The target is a type II toxin-antitoxin system RelE/ParE family toxin from Endomicrobium trichonymphae.

Target sequence: MRIFKTKRFGKLARKASITDTALKEAAGQVENFTDLGGDVYKLRFARDGEGKSGGYRFILFFRQGDKLILKYLFSKSNRANIKDDELKEFKDDAKTMLSLTNEQIEVQKKLCYLKELL

Starting nanobody, numbered sequentially rather than by an antibody scheme: QVQLQESGGGLVQAGGSLRLSCAASERTWGVLAYGWFRQGPGKEREFAAAIDLLSDSTYYADSVKGRFTISRDNDKNTVYLQMNSLKPDDTAVYYCAASLKKVNRGTLGPRNFDYWGQGTQVTVSS

Computed backbone of the complex, before any changes:
């Protein structure tokens, strides 16, 4: 399974001091994903010593056996959840981004809009 | 959906220069190429320049070759057309276009581009 993060996600993760290694481990635990519909999932991420309310939530796009795209993250201390109109936009983005061809993905990596986690 | 917005048009004397900009929306995930087209008074829309994003290959119409340069700023998601040594015959509305397909010498017509800006007027006075 190929794992990617968007430029926006990368910026947010860097501000939160979340490493690519931690992202890869979290992305491998598919059983912990909450299905939001339309190939959009939410994942709770917490560091050692942080409770559920003190951790982060990832928004990701996922198709089993294909690819996973880390799209957005937020701290539960800053907002409780995403809004319905935001979810609709995430579903539209998931449809497009999960359907990208290999050539389109390589362009997105070249332009630094996606980064693959190896 | 890709949205394109041109800027930088205006009035310039013959021999002068202009730089056109095309800001692309954040929803550019499927775009493989950008192009610039132009439409002069009473004329059909014609190809001016294109860039293939996978190969970085650039293409130019013979009428602009050596005077125009297409380039891209990846950080700003912006495509440019640097126009030097402008002539009155360069007077046109200039359109930015995007393609979900690769481009090459045989695919530079308007039909090969899927999204279009609204255009910016360039007027070259004698």
């Amino acid at each position: 399974m190929r794992i990617f993060k968007t430029k926006r996600f990368g910026k947010l993760a860097r501000k939160a001091s979340i490493t690519d290694t931690a992202l890869k481990e979290a992305a491998g635990q598919v059983e912990n994903f909450t299905d939001l519909g339309g190939d959009v999932y939410k994942l709770r991420f917490a560091r050692d010593g942080e409770g559920k309310s003190g951790g982060y939530r990832f928004i990701l796009f996922f198709r089993q056996g294909d690819k996973l795209i880390l799209k957005y993250l937020f701290s539960k201390s800053n907002r409780a959840n995403i809004k319905d109109d935001e979810l609709k936009e995430f579903k539209d983005d998931a449809k497009t981004m999960l359907s990208l061809t290999n050539e389109q993905i390589e362009v997105q990596k070249k332009l630094c809009y996606l980064k693959e986690l190896l | 959906q890709v949205q394109l917005q041109e800027s930088g048009g205006g009035l310039v004397q013959a021999g002068g220069s202009l730089r056109l900009s095309c800001a692309a929306s954040e929803r550019t995930w499927g775009v493989l190429a950008y192009g610039w087209f132009r439409q002069g008074p009473g004329k059909e829309r014609e190809f001016a320049a294109a860039i293939d994003l996978l190969s970085d290959s650039t293409y130019y119409a013979d009428s602009v070759k050596g005077r125009f340069t297409i380039s891209r700023d990846n950080d700003k998601n912006t495509v440019y057309l640097q126009m030097n040594s402008l002539k009155p015959d360069d007077t046109a509305v200039y359109y930015c276009a995007a393609s979900l397909k690769k481009v090459n010498r045989g695919t530079l017509g308007p039909r090969n581009f899927d999204y279009w800006g609204q255009g910016t007027q360039v007027t070259v006075s004698s």

None of these binders has been made or tested, so every structure and binding effect below is a prediction.

## Valine at position 56

The first candidate carries D56->V in CDR2, and predicted binding is weaker. In the starting design, which serves as the first template, D56 forms a salt bridge with the target's K110. Valine has no charge to offer and only grazes that lysine, and the backbone hydrogen bond from the binder's L53 to K110 also disappears. The aspartate probably helps hold this part of CDR2 against the target helix, and it stays.

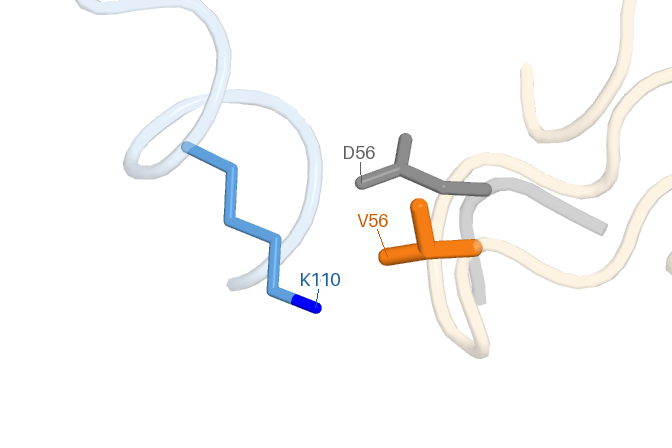
D56->V beside target K110, with the old side chain in gray, the new one in orange and the target in blue. Here and below, any dashes link polar atoms that lie close in one sampled model; only those that persist from model to model count as bonds in the text.

## Lysine at position 111

The CDR3 swap R111->K leaves predicted affinity about the same. Neither side chain keeps a lasting contact with the target, so exchanging one positive residue for another has little to act on. A salt bridge appears elsewhere, between framework D75 and the target's K7, without a clear benefit. The template is unchanged.

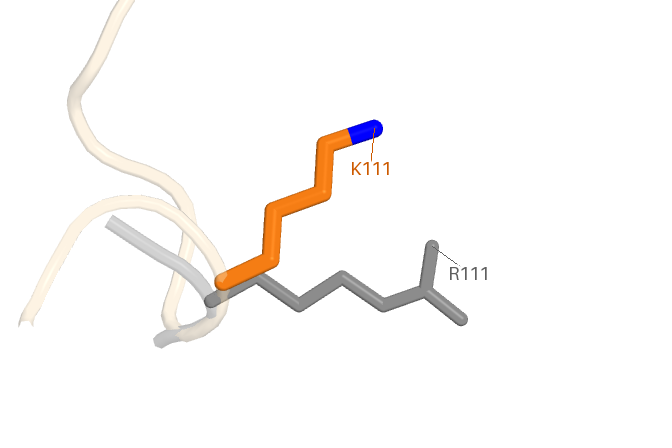
R111->K, with no target residue near enough to be drawn.

## Isoleucine at position 53

L53->I, in CDR2, makes a poorer predicted binder. Leucine rests against the target's V107 and makes a backbone hydrogen bond to K110. Isoleucine preserves both and also reaches the target's L111, so the contacts do not explain the decline. Its branch next to the backbone may suit the loop less well. Leucine is retained.

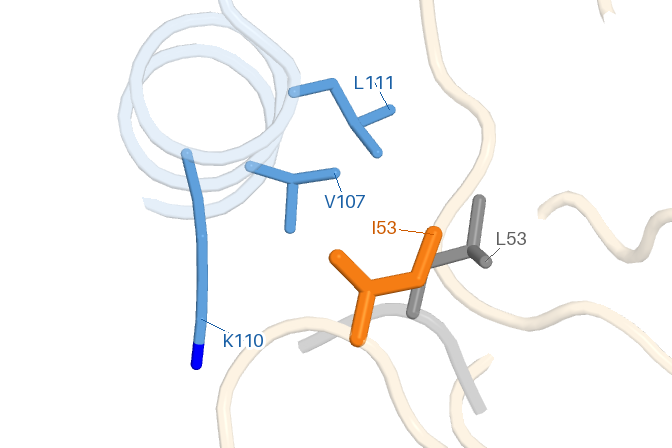
L53->I with target residues V107, K110 and L111.

## Alanine at position 32

With L32->A in CDR1, the candidate is far less likely to bind, by the model. The leucine lies against Q104 and V107, which sit about a turn apart on a target helix. Once it is cut back to a methyl group, the model finds no reliable placement for the binder. This suggests that nonpolar bulk here helps seat the whole interface, and the swap is dropped.

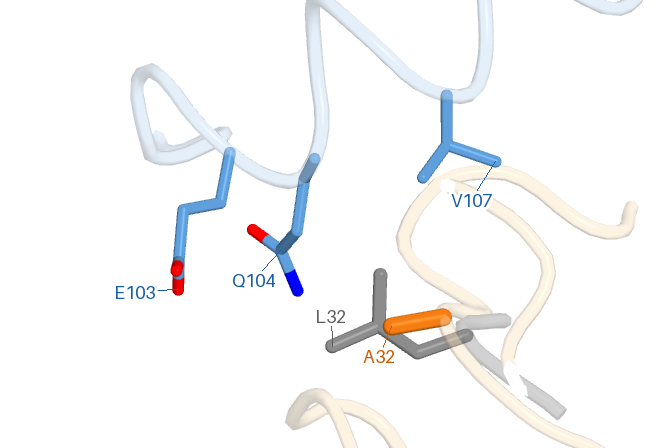
L32->A with target residues E103, Q104 and V107.

## Methionine at position 32

Predicted affinity rises with L32->M. Methionine keeps leucine's contacts with the target's Q104 and V107 and extends them to E103. Elsewhere, the binder's W29 gains contact with target T6, while the binder's K102 stops packing against E103 but keeps its salt bridge. A longer, flexible, nonpolar side chain plausibly follows the helix surface better than a forked one. This candidate becomes the template.

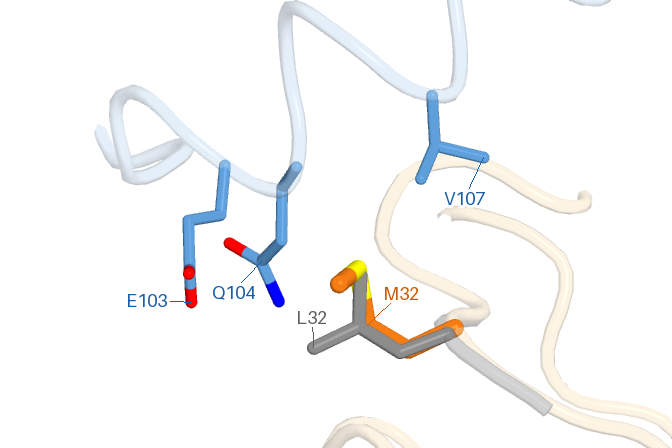
L32->M with target residues E103, Q104 and V107.

## Glycine at position 55

S55->G in CDR2 is predicted to be harmful. Serine and glycine both make only glancing contact with the target's K110. The differences lie farther away: the binder's W29 loses target T6, and framework N74 loses its backbone hydrogen bond to target Y113. Glycine allows the backbone more freedom, so a looser loop may disturb its neighbors. The template keeps serine.

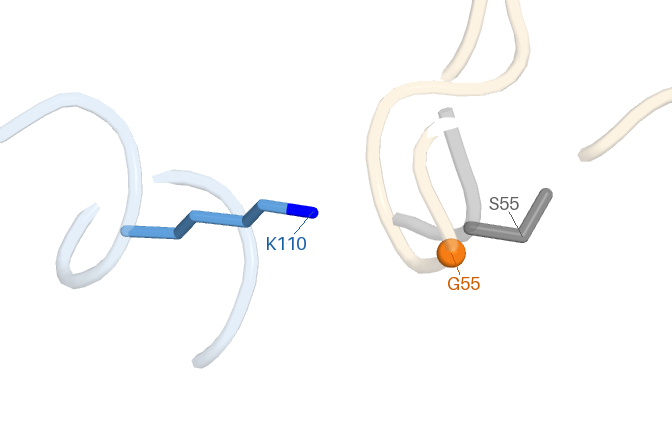
S55->G beside target K110.

## Glutamine at position 30

The next candidate, G30->Q in CDR1, has stronger predicted binding. Glycine offers only a backbone hydrogen bond to the target's Q104. Glutamine keeps that bond and lays its side chain against both T96 and Q104, apparently filling unused space with a group suited to these polar neighbors. The gain comes despite the loss of a salt bridge between the binder's R27 and target E89. Q30 joins M32 in the template.

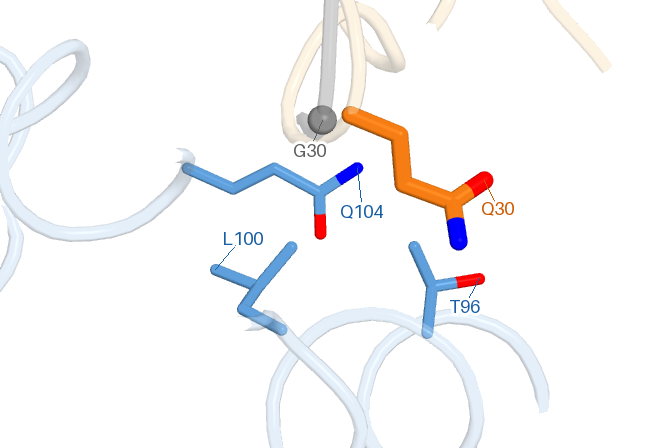
G30->Q with target residues T96, L100 and Q104.

## Arginine at position 102

K102->R, in CDR3, is predicted to be harmless, though no improvement. Lysine forms a salt bridge with the target's E103, and arginine does the same. Either positive group appears to satisfy the glutamate, so the template stays as it is.

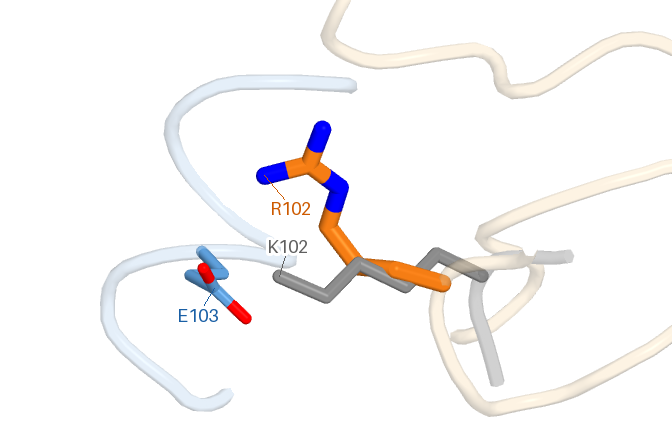
K102->R beside target E103.

## Lysine at position 27

R27->K in CDR1 yields a better predicted binder. The arginine forms a salt bridge with the target's D93, whereas the lysine only brushes that residue. The contacts therefore do not account for the gain, although they suggest that this salt bridge is dispensable. K27 is carried forward with Q30 and M32.

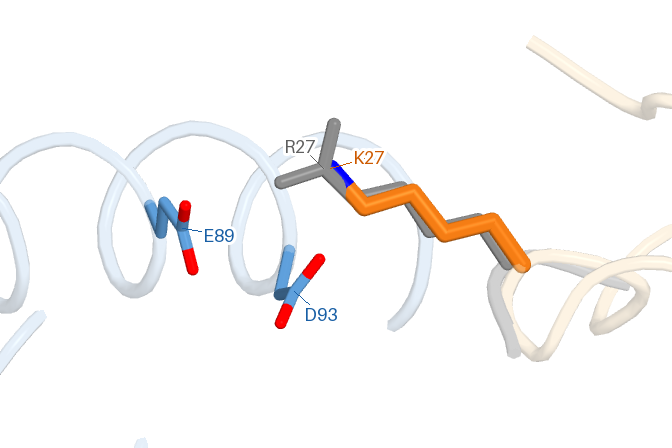
R27->K with target residues E89 and D93.

## Glutamate at position 105

Predicted binding holds roughly level after R105->E in CDR3. The swap reverses a charge, but neither residue engages the target consistently. The position seems to lie outside the working interface, and the template keeps arginine.

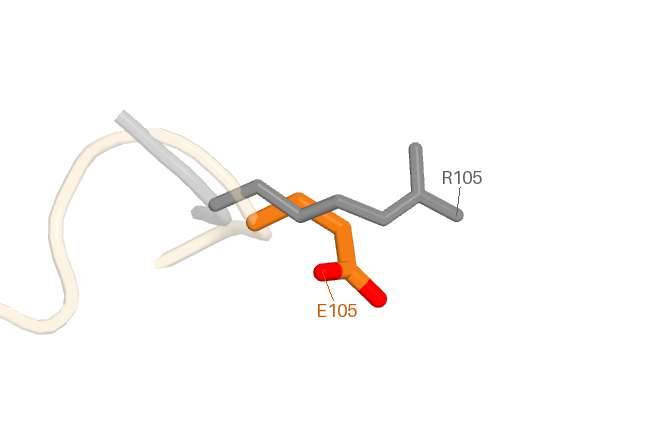
R105->E, with no target residue within drawing range.

## Glycine at position 55 on the current template

S55->G is now made alongside K27, Q30 and M32, and predicted affinity falls sharply. As before, either residue barely reaches the target's K110. In the framework, N74 loses contact with target L111 and D75 loses the salt bridge it makes with K7 in this template. Like charges also draw together, the binder's E26 near target E89 and its R72 near K110. Both glycine candidates thus disturb contacts away from the swap, which suggests that serine supports the binder's shape. It stays.

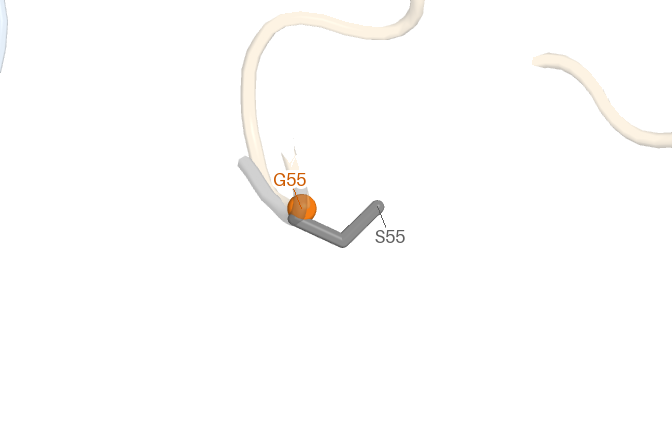
S55->G on the current template, with no target residue close enough to appear.

## Tyrosine at position 29

The CDR1 swap W29->Y makes the binder less likely to bind, by the model. Tryptophan spreads across the target's M97, L100, Q108, Y113 and L114 and makes a backbone hydrogen bond to Q108. Tyrosine keeps that bond and the contacts with M97 and L100, touches T96, and adds hydrogen bonds to K71 and D93. However, it no longer packs against Q108, Y113 or L114. The new polar bonds apparently cannot repay the loss of the larger ring's coverage of a mostly hydrophobic patch, and W29 is kept.

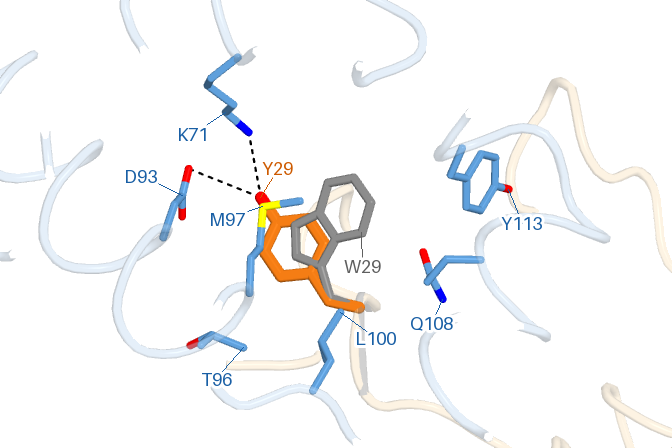
W29->Y among target residues K71, D93, T96, M97, L100, Q108 and Y113.

## Proline at position 53

Predicted binding is much weaker with L53->P. Leucine's contact with target V107 and its backbone hydrogen bond to K110 both vanish, proline finds no stable partner, and the binder docks differently. Proline restricts the backbone and lacks an amide hydrogen, so it may reshape CDR2. Together with the isoleucine result, this points to a position sensitive to shape near the backbone. The swap is not adopted.

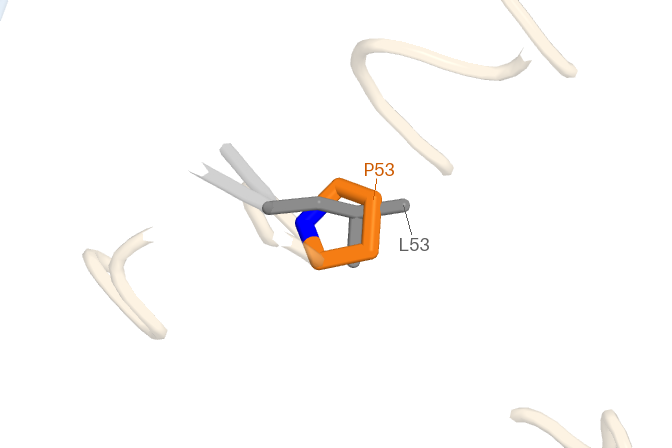
L53->P, with the old binder laid onto the new pose and no target residue near enough to be drawn.

## Tryptophan at position 56

D56->W lowers predicted affinity. The aspartate's salt bridge with target K110 gives way to contact between the tryptophan ring and target L111. Small and large nonpolar residues have now both fallen short here, which suggests that the charge pair is worth more than added hydrophobic surface. D56 stays.

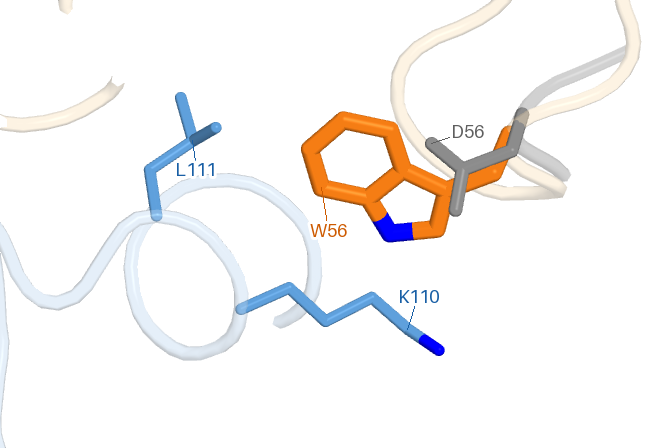
D56->W with target residues K110 and L111.

## Arginine at position 32

M32->R gives a far poorer predicted binder. Arginine forms a salt bridge with the target's E103 but gives up methionine's packing along E103, Q104 and V107. The binder's K102 loses its own bridge to E103, so one charge pair merely replaces another. The binder's L54 gains contact with target E106, but Q30 loses its backbone hydrogen bond to Q104 and N74 loses target L111. As with alanine, the likely cost is the loss of nonpolar cover on the helix. Methionine is retained.

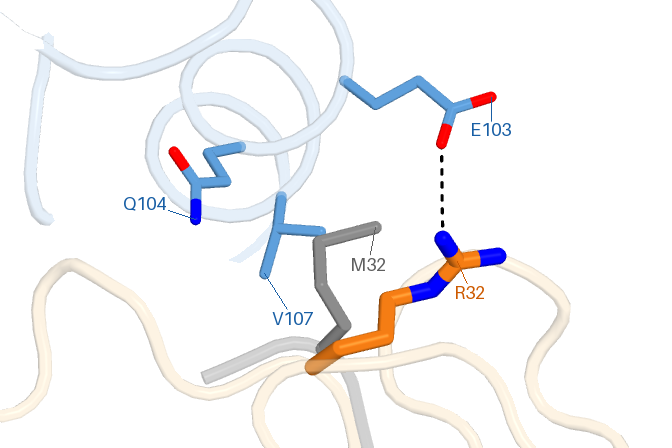
M32->R with target residues E103, Q104 and V107.

## What the predictions favor

The best design carries R27->K/G30->Q/L32->M. It is a far better predicted binder than the starting nanobody, and its interface is modelled with confidence.

Final sequence: QVQLQESGGGLVQAGGSLRLSCAASEKTWQVMAYGWFRQGPGKEREFAAAIDLLSDSTYYADSVKGRFTISRDNDKNTVYLQMNSLKPDDTAVYYCAASLKKVNRGTLGPRNFDYWGQGTQVTVSS

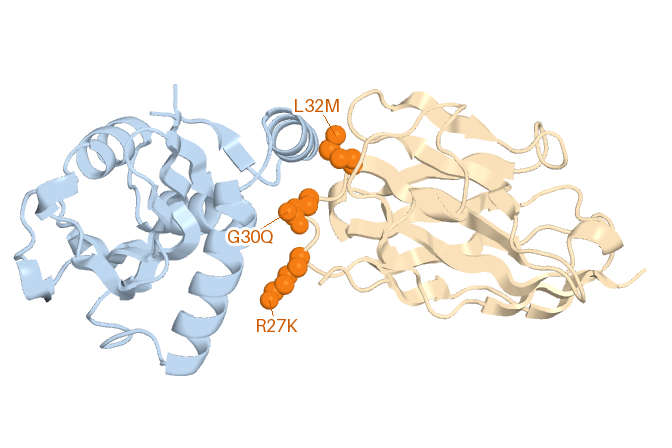
The final complex, with the target in pale blue, the binder in pale orange and the side chains changed from the start as orange spheres.

The predictions favor a binder that covers the target helix from E103 to L111 and the hydrophobic patch beside it. In CDR1, position 29 suits tryptophan, whose broad ring spans the target's M97, L100, Y113 and L114. Position 30 suits glutamine against T96 and Q104, and position 32 a long nonpolar side chain over V107, with methionine the best of those tried. Lysine is preferred to arginine at 27, for reasons the contacts leave open.

In CDR2, the favored arrangement is leucine at 53, serine at 55 and an acidic residue at 56 facing target K110. CDR3 contributes a positive charge at 102, either lysine or arginine, opposite target E103, while binder positions 105 and 111 tolerate the swaps tried. The binder's T28 and L54 add backbone hydrogen bonds, and framework R72, N74, D75 and N77 engage the target's L111, Y113 and K7, though none of these was varied.

The predictions argue against a tiny or charged residue at 32, tyrosine at 29, isoleucine or proline at 53, glycine at 55 and a nonpolar residue at 56. They also caution against trading nonpolar packing at 29 or 32 for a new hydrogen bond or salt bridge.